A nanobody against the Mga helix-turn-helix domain-containing protein of Weissella diestrammenae

Target sequence: MNGEIMEIDNFFLNSRDIEKVQLIEFLLKINESIIEFDTIATEMFLSDYLIKQAVKDINLDALSINLPVLLEVKKRTIIKKPFLSRFINLQLRKLYFEHSENAIFSSHQSLLKKKLRL

Starting nanobody, numbered sequentially along the chain: QVQLQESGGGLVQAGGSLRLSCAASGSISGINEMGWYRQAPGKEREFVATIFGSVLTDYADSVKGRFTISRDNAKNTVYLQMNSLKPEDTAVYYCAVDITYGPELYTITTYWGQGTQVTVSS

The predicted pose of the binder on its target:
């Protein structure tokens, strides 16, 4: 339950950031390193085009915080790279939260600092 | 067109140490990660360690605390220091270099070394 910080943070994320976070969470639940597009499409209702765009955007976000490219697309599969697990929800959510911060952030920022012991 | 030159494998007694090296040359702009994989007889190739830049590293659980990956960025050379070796570490070790091509940021070509045998005797 305490790992459900996503529900609170999703209130502040725009729709594109929500898709990226949901894709990362889905991929991290799967033990296999190679995931078929059909598996993603069935669970998340994303087209091949949208899957590729989300992967590109995730890789851009990773590079912006000094992580390598995290996801490869090969044919109609996603291949998870080793550092994907380091792109932990809190670091990714911190980046997306900063992009959407403005109107409502202060009370949630206080709760986040308490949870992270910052 | 990436060339990989591996060295440092061999036979060592359990508890011993080896240091593997892999130098990358050729068309090496766009390097993402450099790392090491291994394959024991009858098993699939498995991840050992990877490095991004000079400091960001990750390891398979089975080698954490015993193996250390490092990189000399000026030489585009990656090293694997293997300490406290166990018979279970016996495998062919492969250097791998990921290069990202194109603007989509998800097309990766992985170049593999020829492999170097590491044998740990009991």
């Amino acid at each position: 339950m305490n790992g459900e910080i996503m529900e609170i943070d999703n209130f502040f994320l725009n729709s594109r950031d929500i898709e990226k976070v949901q894709l990362i969470e889905f991929l991290l639940k799967i033990n296999e390193s190679i995931i078929e597009f059909d598996t993603i499409a069935t669970e998340m209702f994303l087209s091949d085009y949208l899957i590729k765009q989300a992967v590109k955007d995730i890789n851009l976000d990773a590079l912006s915080i000094n992580l390598p490219v995290l996801l490869e697309v090969k044919k109609r599969t996603i291949i998870k790279k080793p550092f994907l697990s380091r792109f932990i929800n809190l670091q990714l959510r911190k980046l997306y939260f900063e992009h959407s911060e403005n109107a409502i952030f202060s009370s949630h920022q206080s709760l986040l600092k308490k949870k992270l012991r910052l | 067109q990436v060339q990989l030159q591996e060295s440092g494998g061999g036979l060592v007694q359990a508890g011993g140490s080896l240091r593997l090296s892999c130098a990358a040359s050729g068309s090496i702009s766009g390097i993402n990660e450099m790392g090491w994989y291994r394959q024991a007889p009858g098993k699939e190739r498995e991840f050992v360690a990877t490095i991004f830049g000079s400091v960001l590293t990750d390891y398979a659980d089975s080698v954490k605390g015993r193996f250390t990956i490092s990189r000399d960025n000026a030489k585009n050379t990656v090293y694997l220091q293997m300490n406290s070796l166990k018979p279970e570490d016996t495998a062919v070790y492969y250097c791998a270099v990921d290069i990202t091509y194109g603007p989509e940021l998800y097309t990766i070509t992985t170049y593999w070394g020829q492999g170097t045998q590491v044998t740990v005797s009991s």

All structures and binding outcomes described here were computed, and none was measured.

1. L56G versus the starting design came out about equivalent in predicted binding. Binder Leu56, in CDR2, had rested against target Leu67 and Phe83, whereas glycine made no lasting contact, and binder Glu33, Asp58 and Ile108 also lost some packing. This leucine apparently contributed little to the overall grip. The starting sequence remained the working design.

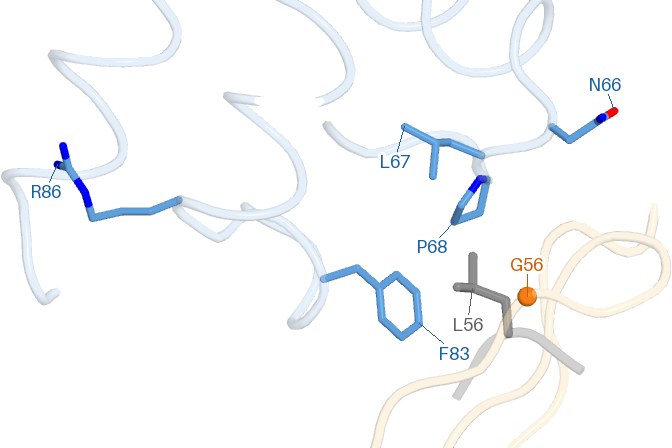
L56G near target Leu67, Pro68 and Phe83, with the old side chain in gray, the new in orange and target residues in blue. Here and below, any dashes link polar atoms that lie close in one sampled model; the text follows the consensus of the predictions, so the two can differ.

2. The binder bearing L105Y was predicted to underperform the working design by a wide margin. Leu105, in CDR3, had lain against Leu60 and Leu63 of the target helix, with a backbone hydrogen bond to target Asn59. The tyrosine variant could not be placed reliably, so there were no new contacts to explain the loss in this background. Leucine stayed.

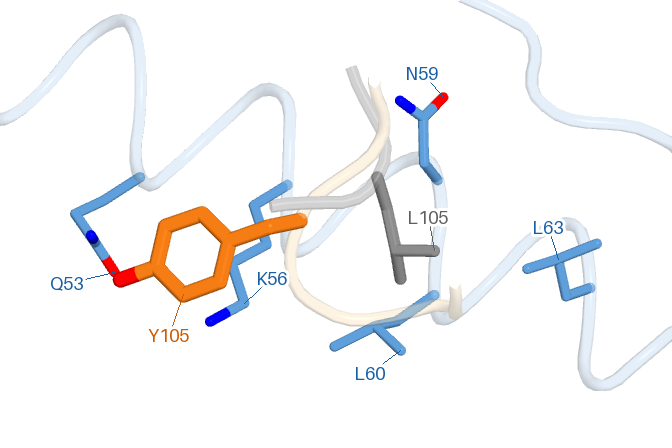
L105Y laid onto the earlier design's pose, beside target Asn59, Leu60 and Leu63.

3. Here E33F sharply lowered predicted binding. Binder Glu33, in CDR1, had sat against target Pro68 and Phe83, and with phenylalanine no dependable complex emerged. Those nonpolar neighbors might seem to invite a ring, but there may have been too little room for one so rigid and bulky. The edit was dropped.

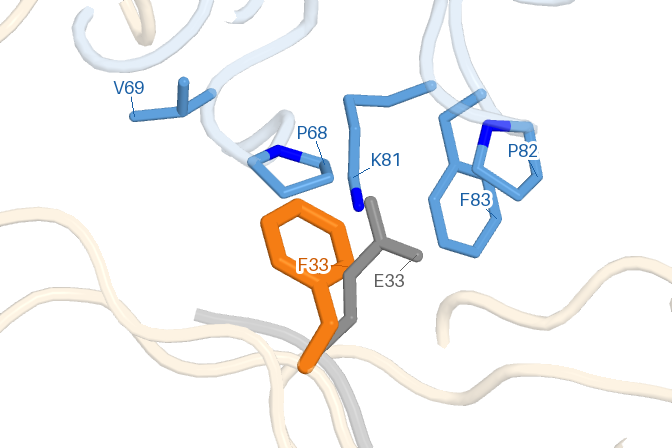
E33F laid onto the earlier design's pose, near target Pro68, Lys81 and Phe83.

4. Basically, T100L pushed predicted binding upward. Binder Thr100, in CDR3, had only grazed target Val69, while leucine settled against it. The longer, fully nonpolar side chain probably covered the valine better, enough to outweigh binder Asn32 losing its contact with target Pro68. T100L entered the working design.

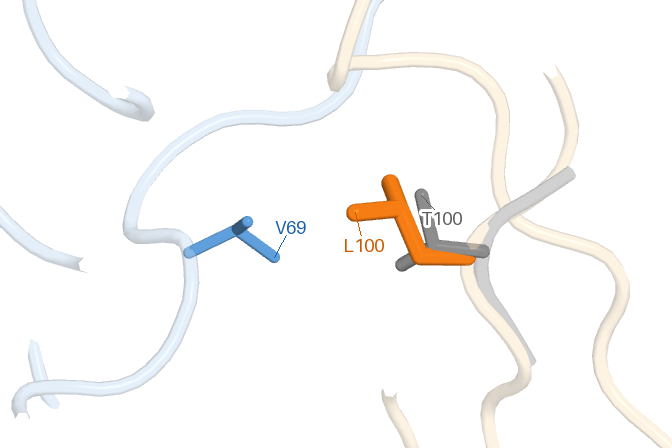
T100L next to target Val69.

5. F52W, set against the working design, was weaker in the prediction. Binder Phe52, in CDR2, had leaned on target Leu67 and Pro68. Tryptophan kept both, reached target Leu63 and Phe83, and formed a hydrogen bond to the backbone of target Asn66. These richer contacts did not explain the decline, though accommodating the larger ring may have carried a cost. Phenylalanine was retained.

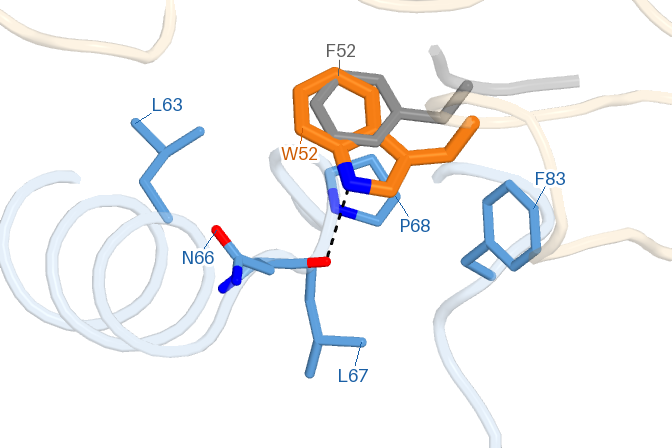
F52W among target Leu63, Asn66, Leu67, Pro68 and Phe83.

6. The binder bearing F52L fell far short of the working design in predicted binding. With the ring that had met target Leu67 and Pro68 gone, its position on the target became uncertain. Leucine is hydrophobic too, but it is smaller and lacks the flat face that stacks well against a proline, which may be what this site needed. It was not kept.

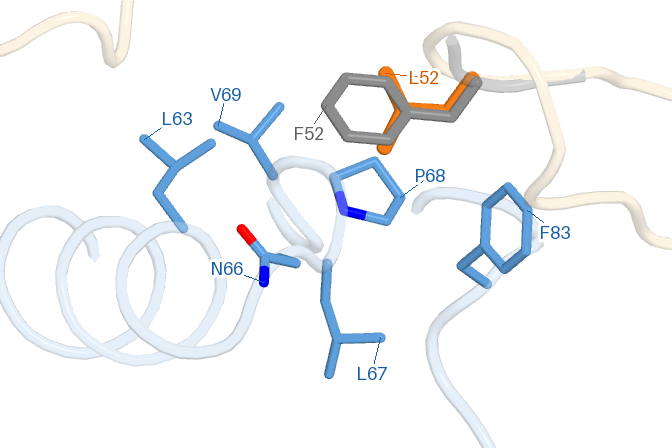
F52L laid onto the earlier design's pose, near target Leu67, Pro68 and Phe83.

7. Here Y106E cut predicted binding severely. Binder Tyr106, in CDR3, had bridged the target's helix (Lys52, Val55, Lys56) and strand (Glu72, Val73), with a backbone-to-backbone hydrogen bond to Val73. Glutamate kept only Lys56 and the binder shifted, so that its Leu105 lost target Asn59 and Leu60 and its Ile108 lost target Lys81. A negative charge near lysines was apparently no substitute for a broad ring, and tyrosine stayed.

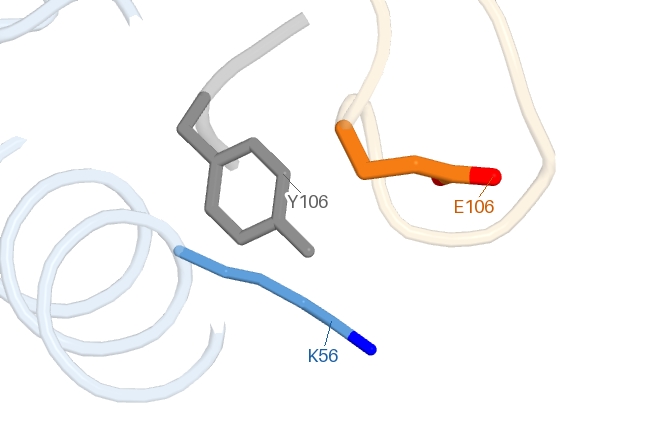
Y106E beside target Lys56, with the old binder laid onto the new pose.

8. Basically, F52M drove predicted binding a long way down. The contacts of binder Phe52 with target Leu67 and Pro68 gave way to a complex that could not be modelled with confidence. Methionine is nonpolar and adaptable, but its flexible chain presumably could not reproduce the ring's rigid surface. The working design was unchanged.

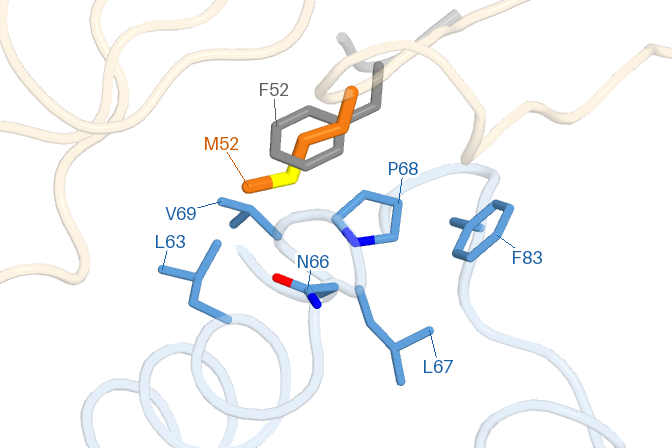
F52M near target Leu63, Leu67, Pro68 and Phe83.

9. F52I versus the working design was predicted to be much weaker. Again no trustworthy arrangement replaced the one in which binder Phe52 met target Leu67 and Pro68. Together with leucine, methionine and tryptophan, this suggested that the site wanted an aromatic ring of about phenylalanine's size. Isoleucine was set aside.

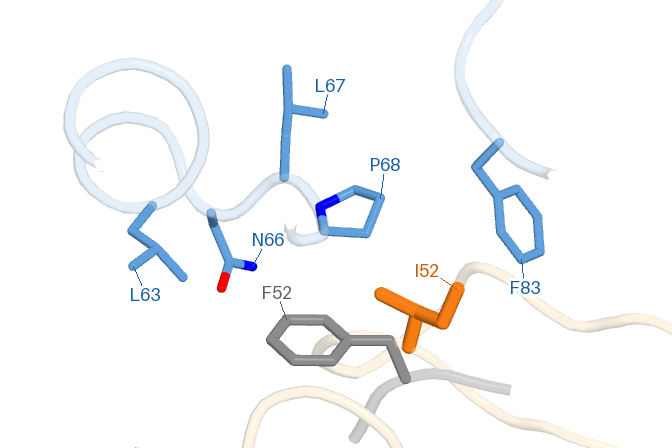
F52I near target Leu63, Leu67, Pro68 and Phe83.

10. The binder bearing Y106S did far worse than the working design in predicted binding. Serine is much too short to span the target's helix and strand as tyrosine had, and the variant found no convincing placement. Its backbone could in principle still bond to target Val73, so the ring may have been needed to hold that backbone in position. The edit was discarded.

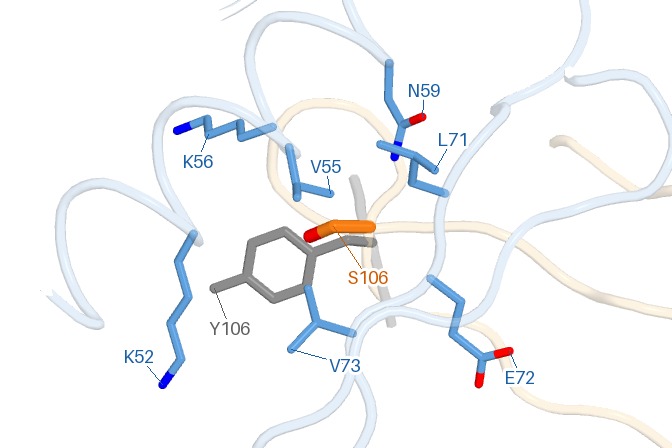
Y106S laid onto the earlier design's pose, among target Lys52, Val55, Lys56, Glu72 and Val73.

11. Here L105F and Y106I together lowered predicted binding steeply. The original binder residues had gripped the target helix from Lys52 to Leu63 and the strand at Glu72 and Val73, but the double variant gave no reliable complex. Losing the tyrosine was a plausible cause, given the earlier trials there, although the effects could not be separated. Neither edit was kept.

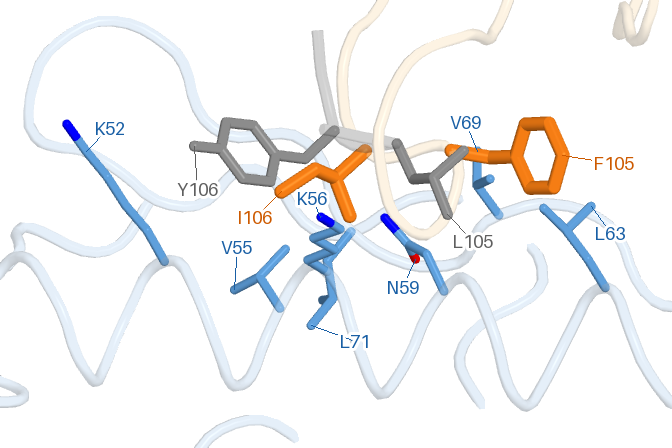
L105F and Y106I laid onto the earlier design's pose, near target Val55, Lys56, Asn59 and Leu63.

12. Basically, E33T moved predicted binding up. In the working design, binder Glu33 had formed a salt bridge with target Lys81 and touched target Phe83. Threonine gave up the bridge and fitted against both Pro68 and Phe83. A compact, uncharged residue probably suited this nonpolar spot better, and binder Asp98 was still available to pair with the lysine. E33T was carried forward.

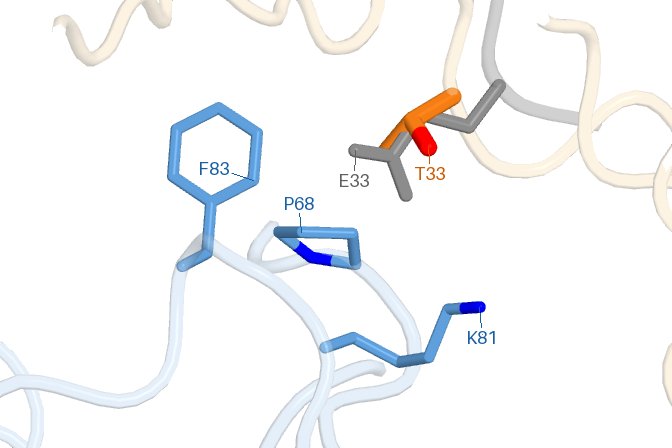
E33T beside target Pro68, Lys81 and Phe83.

13. D98E compared with the working design was roughly equivalent in predicted binding. The longer acid preserved the salt bridge from this CDR3 position to target Lys81. Binder Ile31 gained target Leu63 and binder Leu56 gained target Leu67, while binder Asn32 lost its packing and hydrogen bond with target Val69, and binder Thr33 lost target Phe83. These shifts seemed to cancel, and aspartate stayed.

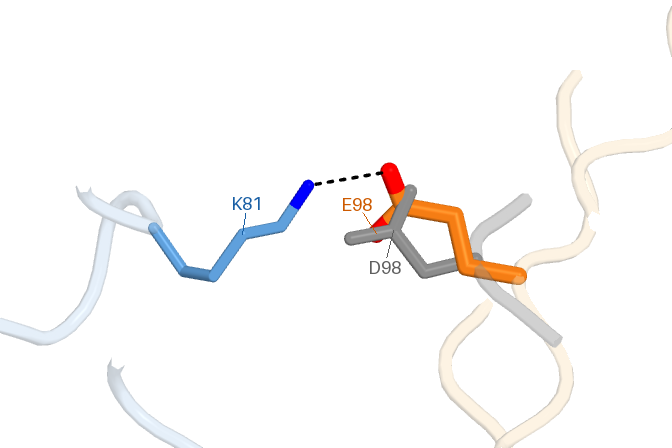
D98E with target Lys81.

14. The binder bearing D58A and L105Y was predicted to outperform the working design. In CDR2, Ala58 touched target Phe83 as the aspartate had, perhaps more comfortably without a charge beside the ring. Binder Tyr105 kept leucine's contacts with target Leu60 and Leu63 and the backbone hydrogen bond to Asn59, and binder Asn32 regained target Pro68. L105Y alone had fared very badly in trial 2, before T100L and E33T were present, so its effect seemed to depend on the surrounding sequence. Neither edit could be credited separately, and both joined the working design.

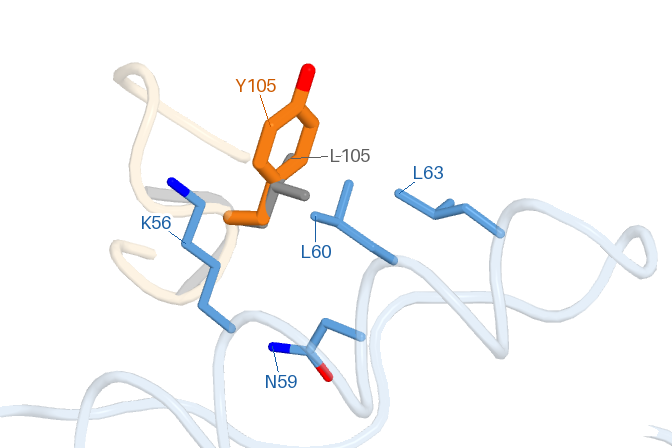
L105Y beside target Lys56, Asn59, Leu60 and Leu63.

15. Here Y106N greatly reduced predicted binding. Of the tyrosine's target partners, asparagine retained only Lys56, and the backbone bond to Val73 disappeared. Binder Asn32 also let go of target Pro68 and Val69. Binder Glu104 gained a salt bridge to Lys56, and binder Ile31 and Leu100 reached target Leu63, but these apparently could not replace the ring's hold across helix and strand. Tyrosine was retained.

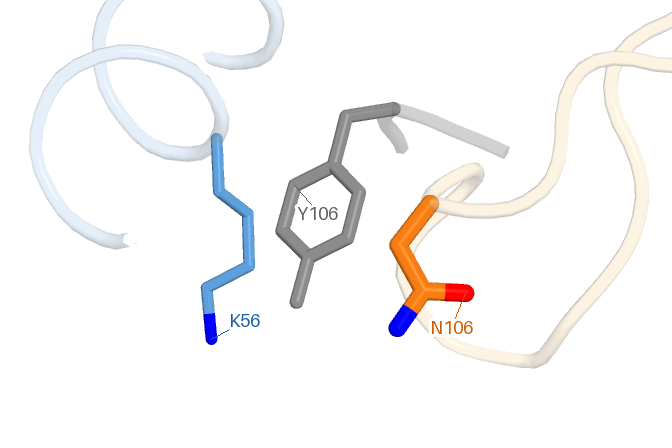
Y106N beside target Lys56, with the old binder laid onto the new pose.

16. Basically, L56I left predicted binding about where it was. Isoleucine kept the binder's contact with target Phe83 and added one with target Asn66. As with glycine earlier, the result suggested a forgiving position whose side chain mattered little. The working design kept leucine.

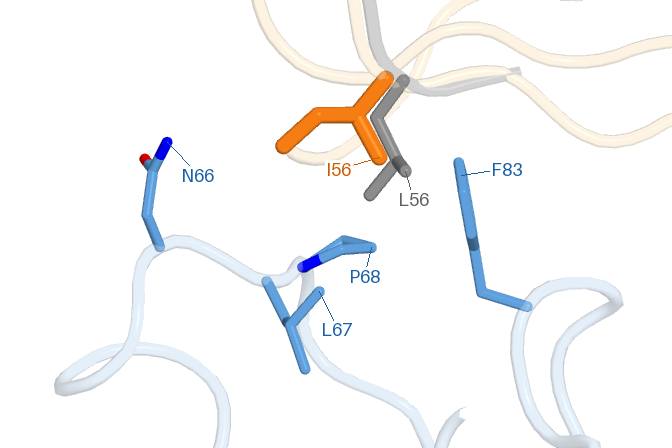
L56I near target Asn66, Leu67, Pro68 and Phe83.

17. D98E with P103E, versus the working design, was about equal in predicted binding. Binder Glu98 maintained the salt bridge to target Lys81, while Glu103, also in CDR3, merely brushed target Lys56 as proline had, forming no salt bridge. Binder Ile31, Leu56 and Tyr105 picked up target Leu63, Leu67 and Lys56, respectively, but binder Asn32 lost its hold on target Pro68 and Val69. This resembled the trade seen with D98E alone, and neither edit was adopted.

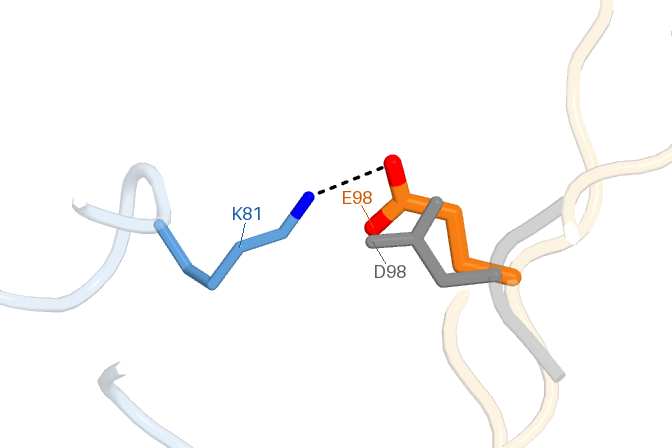
D98E in the double variant, with target Lys81.

18. The binder bearing P103N was predicted to trail the working design badly. Proline had scarcely reached target Lys56, and asparagine made no persistent contact. Elsewhere, binder Tyr105 lost target Leu60 and its bond to Asn59, and binder Thr33 lost target Pro68, although binder Leu56 gained Pro68, Leu100 gained Leu63 and Tyr106 gained Leu60. The damage was probably indirect, through the shape of CDR3. Since glutamate had been tolerated alongside D98E, losing proline could not be the whole explanation. The edit was not kept.

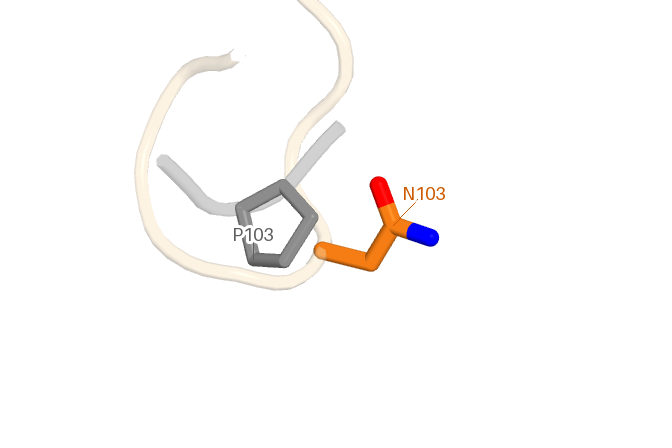
P103N, with no target residue close enough to be drawn.

The best design overall came from trial 14 and carried E33T, D58A, T100L and L105Y. Its interface was modelled with confidence, and it was predicted to bind far better than the starting nanobody.

Final sequence: QVQLQESGGGLVQAGGSLRLSCAASGSISGINTMGWYRQAPGKEREFVATIFGSVLTAYADSVKGRFTISRDNAKNTVYLQMNSLKPEDTAVYYCAVDILYGPEYYTITTYWGQGTQVTVSS

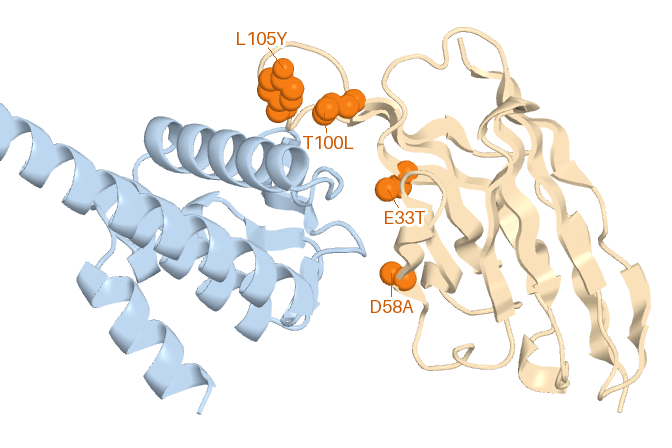
The whole final complex, with the target in pale blue, the binder in pale orange and side chains that differ from the start as orange spheres.

For this target, the predictions favored a binder built around two aromatic anchors. Tyr106 spanned the target's Lys52, Val55 and Lys56 helix face and its Glu72–Val73 strand, bonding to the Val73 backbone, while Phe52 covered target Leu67, Pro68 and Phe83. Around them, the predictions favored leucine at binder position 100 against target Val69 and a compact, uncharged threonine at 33 against Pro68 and Phe83. Binder position 105 met target Asn59, Leu60 and Leu63 with either leucine or tyrosine, the tyrosine being favored only in the later background together with Ala58.

Either acid served at binder position 98 opposite target Lys81, and position 56 was permissive. Binder Asn32, Phe47, Thr50 and Ile108 completed the modelled interface but were never varied. The predictions argued against replacing either aromatic anchor, even with tryptophan at 52, and against phenylalanine at 33 or asparagine at 103. Extra contacts or a new salt bridge did not improve predicted binding when they came at an anchor's expense.